A minibinder against a cyanobacterial TIR domain-containing protein

The starting design is a 64-residue minibinder, three helices behind an N-terminal loop, lying across a mostly helical face of a TIR domain-containing protein from Cyanobacteriota. All structures and binding effects here come from computation rather than measurement.

Target: MNNANVAGHRQSATDPTAQVFLAYAVEDGGHTPGDAIAGPGGAEVVEALRQLLTQAQITYRQCPYPWPADADPEALISRAAEACDNYVLVLSPYTLADVFCLQGLLFALSLNKRIVPVLIETISAHHLPEPLQTLETIDLRNRSLPLAQTDGGRHLLQTLHHAADYHDAHTQLLVRALQWERQQRHPDLLLQGDELAQYQRWLVQANGRSHHRPIQLQILYIAESARHRSSQGNAVALGMSWIKRWL

Starting binder: MKLKGFKSEFFKKFIGALSADDLEFYYDAVEDFADNYEELGNEDLHEALEEELEDVEKEIKKKR

The predicted pose of the binder on its target:
């Protein structure tokens, strides 16, 4: 049996979600060959961060450094931002100059994702863009203990666990709304039945929040799903013998 | 590798999927970052973000 479908095309339609996208500059990942001394602190903290997430059973994705030769980094980071509950931004001087981390951050902000800045290297407050200054930055610079035993590590896990079901629903709805929009708003992609009712209840809950609210596309997607259900119900009613007389 | 992120065809299609209201929020976020990079003297990122603002503004006008 040979699946002849283009892998990128199928992956596009069903990209997996994760609780965390771990966004860090390539220099902080230890993949930049020219400066091992400047890199080791960043690479050790990022590895400790991956281990913290794994030990806490928190699912995560990250950029596949070094980038494959045929990669589309812009598409990969944008999809990662769509598909995560939390955009965990590893802050260093390299991060603030990294266009891919910035693009992913801006996407995540526009989608009302939870942004979780984690500081691994000192950055002057003057260098932080204003949107990030309104967020609580988690300080992970304490390297005297295993990360899980630091105040920063515990604070990070507490943040990621907070309202996790809400953020999961936000992501799952968003991914489906975007799929619907990108596939010409095919009605086959609309929410139905108990699933529609579930997201209608979620939307009521979401309207009471001040942060991480639904975006307009998610609201439209629920509304169109509800309208289509009513239209399908009307079509079924019109198909009954007495209704045919009216058309 | 030079900046293609904000000009990729995938990125432009993504922007096209957002409502005008969502794009206005995105515009404001990009503008704040562009101002920050101008103050920091990072001309490459500032210019890239300013070009993105122009593209986003055109898309907002198309949706209004």
């Amino acid at each position: 049996m040979n699946n002849a479908n283009v892998a990128g095309h199928r992956q596009s339609a069903t990209d997996p979600t994760a609780q965390v996208f771990l966004a860090y500059a390539v220099e902080d990942g230890g993949h930049t060959p020219g400066d091992a001394i400047a890199g080791p602190g960043g690479a050790e903290v990022v590895e400790a961060l991956r281990q913290l997430l794994t030990q806490a059973q928190i699912t995560y994705r990250q950029c596949p450094y070094p980038w494959p030769a045929d990669a589309d980094p812009e598409a990969l980071i944008s999809r990662a931002a769509e598909a995560c509950d939390n955009y965990v931004l590893v802050l260093s001087p390299y991060t603030l100059a990294d266009v891919f981390c910035l693009q992913g951050l801006l996407f995540a902000l526009s989608l009302n994702k939870r942004i979780v800045p984690v500081l691994i290297e000192t950055i002057s407050a003057h260098h932080l863009p204003e949107p990030l200054q309104t967020l609580e930055t988690i300080d992970l610079r304490n390297r005297s203990l295993p990360l899980a035993q630091t105040d920063g590590g515990r604070h990070l896990l507490q943040t990621l666990h907070h309202a996790a079901d809400y953020h999961d629903a936000h992501t799952q709805l968003l991914v489906r709304a975007l799929q619907w929009e990108r596939q010409q708003r095919h009605p086959d992609l609309l929410l139905q039945g108990d699933e529609l009712a579930q997201y209608q209840r979620w939307l009521v809950q979401a309207n009471g929040r001040s942060h991480h609210r639904p975006i307009q596309l998610q609201i439209l997607y629920i509304a169109e799903s509800a309208r289509h259900r009513s239209s399908q119900g009307n079509a079924v009613a019109l198909g009954m013998s007495w209704i045919k007389r009216w058309l | 590798m030079k900046l293609k992120g904000f000009k990729s065809e995938f990125f432009k299609k993504f922007i096209g999927a957002l409502s005008a209201d969502d794009l206005e929020f995105y515009y404001d976020a990009v503008e704040d970052f562009a101002d920050n990079y101008e103050e920091l003297g990072n001309e490459d990122l500032h210019e890239a973000l300013e070009e993105e603002l122009e593209d986003v503004e055109k898309e907002i006008k198309k949706k209004r």

The binder's second helix runs through the middle of the site. Its Y26, V30, F33 and Y37 cover a hydrophobic strip that includes target L96, L102, L105 and L106, while its D22 hydrogen-bonds to the backbone of target Q216. The first helix brings F10, F11 and F14 against the target around R79 and F107. The binder's N-terminal loop reaches target P73, E74 and F100, and its third helix rests on target A97, V99 and L102. Each step makes one substitution in the incumbent, the best design so far.

F25→R: no predicted change in binding. On the second helix, binder F25 lies against target S110, whereas the arginine only grazes target S110, N112 and I215. Binder M1 also leaves target P73, and binder F6 leaves target Q103. The ring's contact appears to be worth little, but the arginine offers no advantage, so F25 stays.

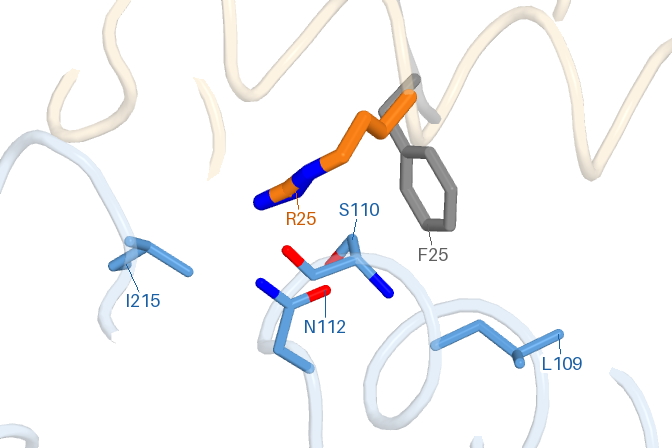
Binder F25→R, with the old side chain in gray, the new one in orange, and target L109, S110, N112 and I215 in blue. Only one of the repeated predictions is pictured each time, with dashes for its possible hydrogen bonds; only those that persist from model to model count as bonds in the text.

E39→Q is predicted to be neutral for binding. Neither the acid nor the amide holds a lasting target contact from this position late in the second helix, which probably explains why removing the charge matters so little. Binder Y26 picks up target F107 without evident benefit, and E39 is retained.

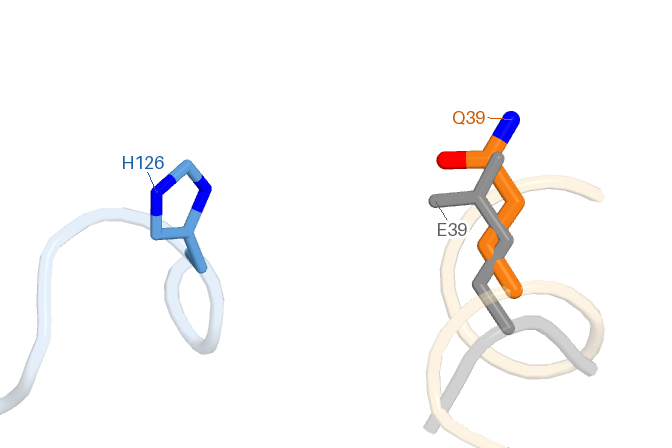
Binder E39→Q, shown with target H126.

With S19→Q, the modelled complex seems far more loosely bound. Binder S19 sits in the loop before the second helix and only brushes target Q216. The variant cannot be placed reliably on the target, so contacts do not explain the loss. Serine often caps the start of a helix, and losing such a cap is one possible cause. The serine stays.

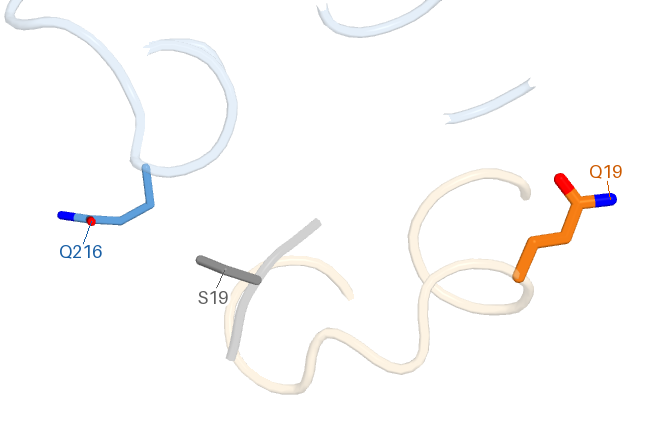
Binder S19→Q near target Q216, with the variant laid onto the earlier design's pose.

Computed against the incumbent, F10→D is flat for binding. The phenylalanine, on the binder's first helix, rests on target A75, S78 and R79. Aspartate keeps the A75 contact and forms a salt bridge with R79, while binder Y26 gains target F107. A charge pair plausibly makes up for the lost ring packing, and the incumbent is unchanged.

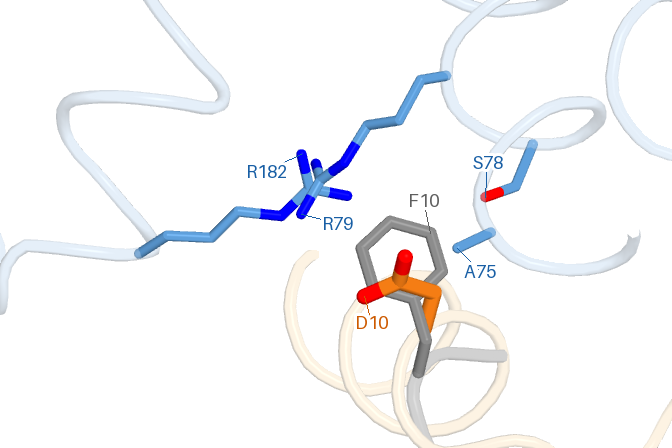
Binder F10→D, shown with target A75, S78, R79 and R182.

D22→L: a worse binder, by prediction. Early in the second helix, binder D22 lies against target Q216 and hydrogen-bonds to its backbone. A leucine side chain cannot make that bond, which suggests that a polar anchor has been lost. The variant's placement is too uncertain to confirm this, and D22 is kept.

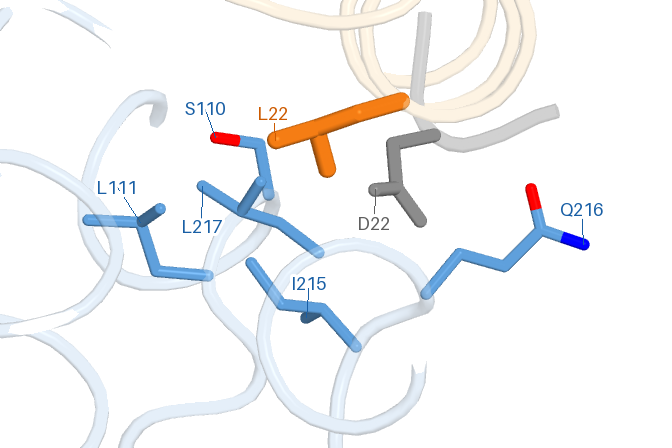
Binder D22→L, shown with target S110, L111, I215, Q216 and L217.

N36→W is predicted to be favorable for binding. The asparagine, toward the far end of the second helix, touches only target P129. Tryptophan spreads over target L96, L128 and P129 and hydrogen-bonds to the backbone of target H127, and binder E39 gains its own hydrogen bond to H127. An indole offers both a broad nonpolar face and a donor, which seems to suit a loop presenting hydrophobic side chains beside available backbone. W36 is carried forward.

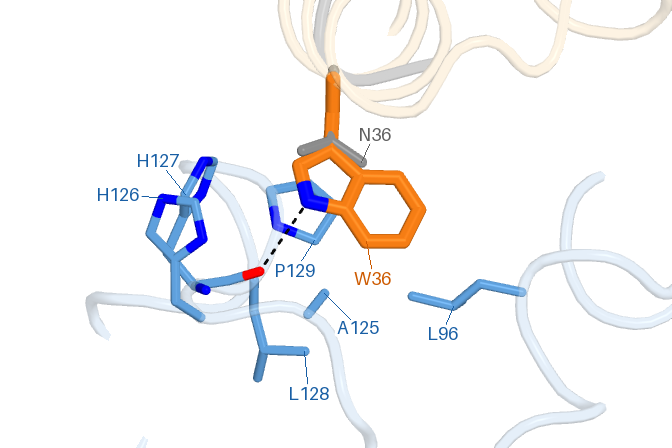
Binder N36→W beside target L96 and the target loop from A125 to P129.

With W36→Y, the modelled complex seems just as tightly bound. Tyrosine keeps target L96, L128 and P129, preserves the bond to the target H127 backbone, and also leans on that histidine. Elsewhere, binder F33 loses target L132 and binder L45 loses target A97. Either large aromatic with a polar group can apparently do this job, and W36 remains.

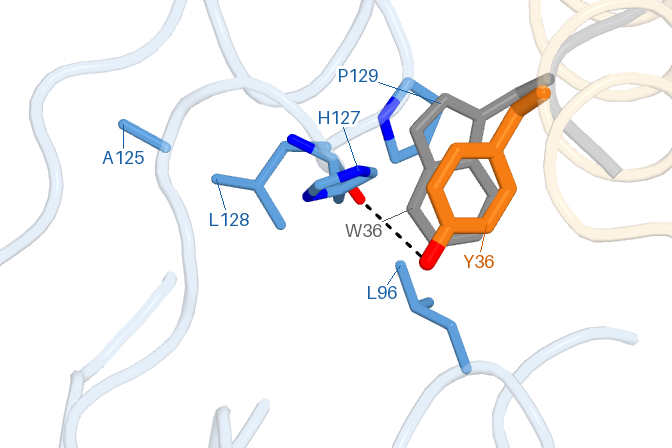
Binder W36→Y, shown with target L96, A125, H127, L128 and P129.

Computed against the incumbent, F33→V is negative for binding. Binder F33 reaches from the second helix into a patch made of target L102, L105, L106, P129, P131 and L132, of which valine meets only L106 and P131. Its neighbors shift too: binder W36 trades its hydrogen bond to target H127 for simple packing, and binder Y37 no longer lies against target L96. Valine is probably too short to fill the space, despite being hydrophobic. F33 stays.

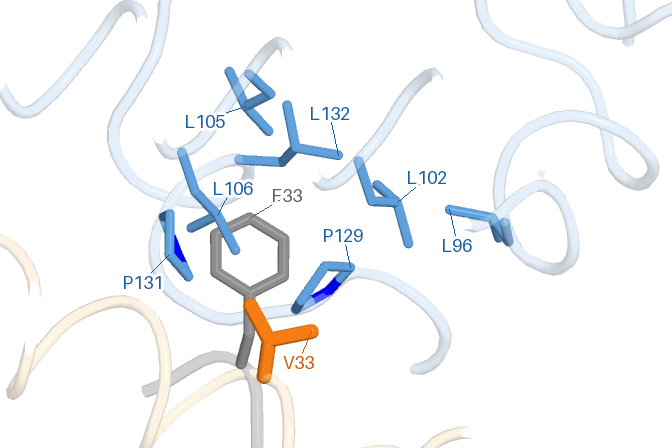
Binder F33→V among target L102, L105, L106, P129, P131 and L132.

A29→I: a far better binder in the prediction. Alanine, a helical turn before binder F33, hardly reaches target L106, L109 and P131. Isoleucine settles against target L109 and S110. Farther away, binder F11 gains target Q103 and binder L3 loses target V99. The likely reason for the gain is that the larger side chain fills a gap beside the hydrophobic core of the interface. I29 joins W36 in the incumbent.

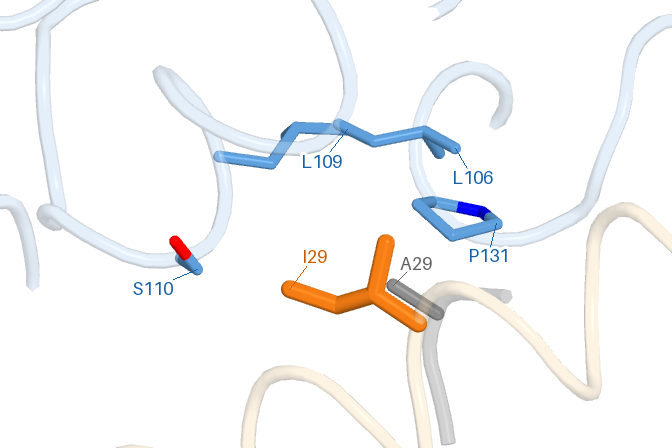
Binder A29→I, shown with target L106, L109, S110 and P131.

Y37→T is predicted to be strongly unfavorable for binding. From the second helix, binder Y37 covers target L96 and L102 and hydrogen-bonds to the L96 backbone. Threonine makes no persistent contact, and the bond from binder E39 to target H127 also goes, as does binder F33's contact with target L132. Threonine has a hydroxyl too, but presumably cannot deliver it without the length of the ring. Y37 is retained.

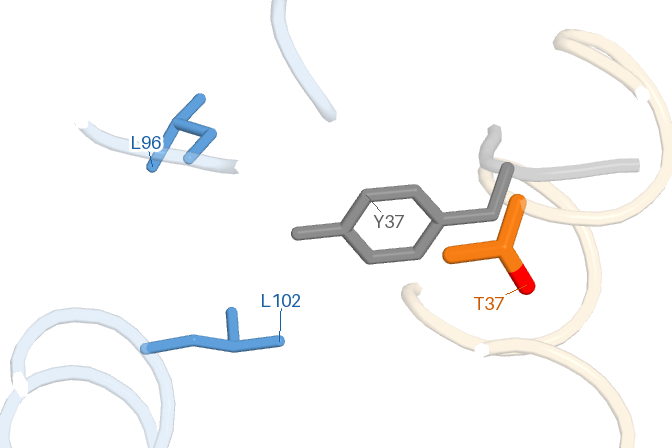
Binder Y37→T, shown with target L96 and L102.

With F14→D, the modelled complex seems about as tightly bound as before. In the incumbent, binder F14 extends from the first helix to target S78, R79, E82 and F107. Aspartate still touches S78 and F107, hydrogen-bonds to S78, and forms salt bridges with target R79 and R182, but it also sits near the negative charge of E82. That repulsion and the cost of removing water from a carboxylate may cancel the gains. F14 stays.

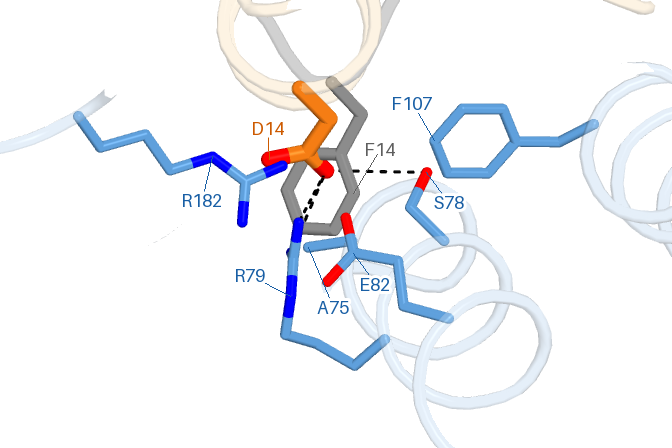
Binder F14→D among target S78, R79, E82, F107 and R182.

Computed against the incumbent, W36→V is sharply negative for binding. Valine keeps only target P129, giving up target L96, L128 and the backbone bond to H127. Binder E39 loses its bond to that histidine as well, and new contacts from binder L3, K4 and L40 do not make up the difference. Taken with asparagine and tyrosine, this suggests that position 36 needs a side chain long enough to span the target loop and bond to it. W36 is kept.

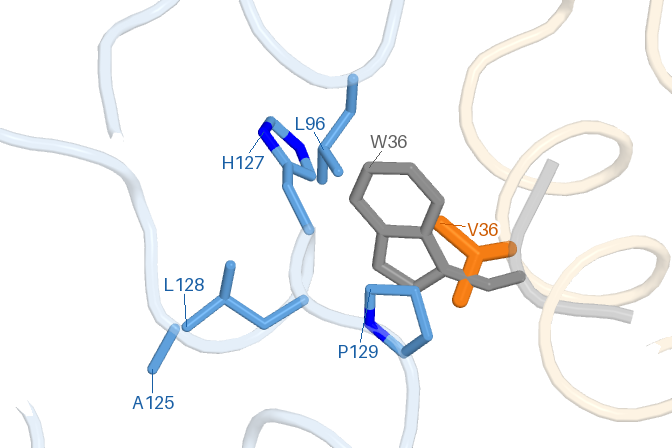
Binder W36→V, shown with target L96, A125, H127, L128 and P129.

F10→E: a better binder, as modelled. In this incumbent, binder F10 rests on target D72 and A75, and glutamate touches the same residues while bringing its charge close to that of D72. The contacts do not explain the improvement. Aspartate was neutral here, but in an earlier design where this position faced target R79, so the two acids cannot be compared cleanly. E10 is carried forward with I29 and W36.

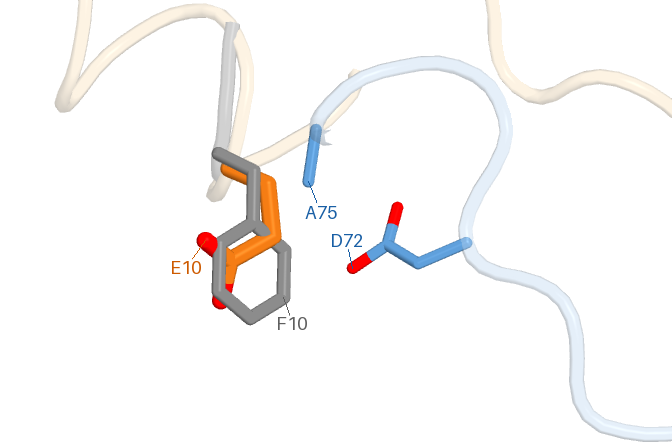
Binder F10→E, shown with target D72 and A75.

A17→E is predicted to be very unfavorable for binding. Binder A17, at the end of the first helix, sits against target R182. Glutamate forms a salt bridge with that arginine, but it also presses on target E181 and approaches the like charge of target E82. Binder F14 comes away from target A75 and S78, and binder G5 loses its backbone bond to target Q103. Extra bulk and charge between two acids may unsettle the helix by more than the bridge repays. A17 stays.

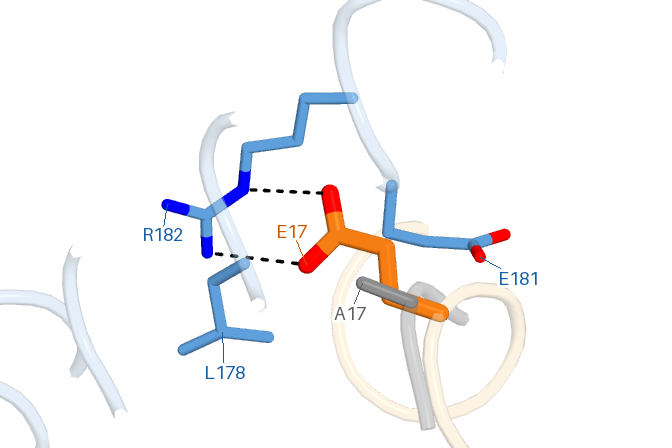
Binder A17→E, shown with target L178, E181 and R182.

With F14→D, now alongside E10, the modelled complex again seems just as tightly bound. The ring here touches target A75, S78, R79, E82, F107 and R182. Aspartate gives up A75 and F107, keeps the backbone hydrogen bond to R182, bonds to S78 and pairs with both arginines, still close to E82. Binder F11 also gains target S78. The repeated tie suggests that this mixed patch accepts either ring packing or charge pairing, and F14 remains.

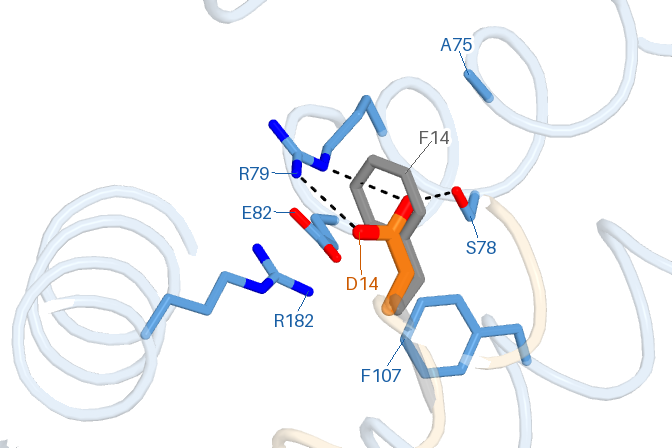
Binder F14→D in the design carrying E10, shown with target A75, S78, R79, E82, F107 and R182.

Computed against the incumbent, M1→V is negative for binding. At the tip of the binder's N-terminal loop, methionine lies on target W67, A71 and P73. Valine keeps W67 and P73 but exchanges A71 for target A69, and binder L3 loses target F100. The short, branched side chain may seat the loop less well than flexible methionine, although the contact changes are modest. M1 is kept.

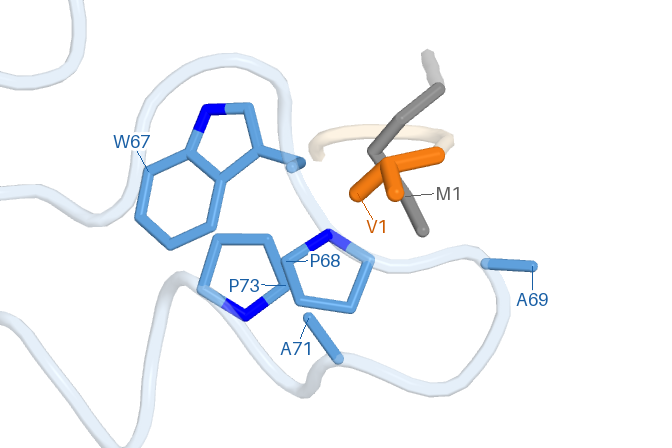
Binder M1→V, shown with target W67, P68, A69, A71 and P73.

The best design of the series carries F10→E, A29→I and N36→W. It is predicted to bind far better than the start, and its interface is modelled with confidence.

Final binder: MKLKGFKSEEFKKFIGALSADDLEFYYDIVEDFADWYEELGNEDLHEALEEELEDVEKEIKKKR

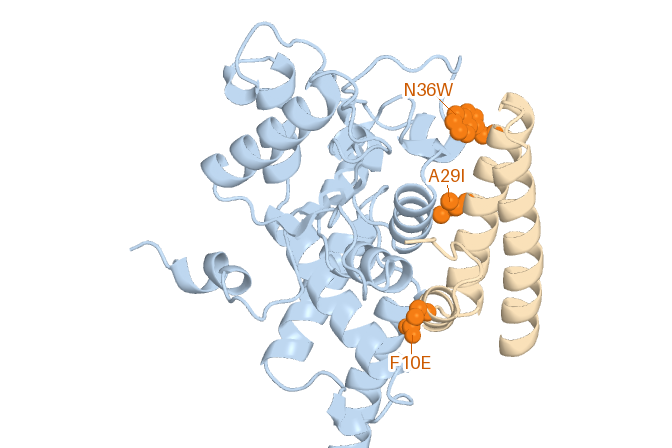
The whole final complex, with the target in pale blue, the binder in pale orange, and binder E10, I29 and W36 as orange spheres.

For this target, the predictions favor above all a well-filled face on the binder's second helix. That means a substantial aliphatic side chain at 29 against target L106, L109 and S110, and phenylalanine at 33 in the target's leucine and proline patch. It also means tryptophan or tyrosine at 36 and tyrosine at 37, which combine ring packing with hydrogen bonds to the backbones of target H127 and L96, respectively. Small residues at these positions are best avoided, even hydrophobic ones.

Around that core, the predictions favor keeping binder D22 against the target backbone at Q216 and L217, serine at 19, alanine at 17 and methionine at 1. They disfavor leucine, glutamine, glutamate and valine, respectively, in those places. Glutamate is preferred to phenylalanine at binder position 10, for no clear structural reason, while positions 14, 25 and 39 tolerate the alternatives tried. New salt bridges to the target's arginines bring no predicted gain in these variants, and the clearest gains come with fuller coverage of its hydrophobic surface.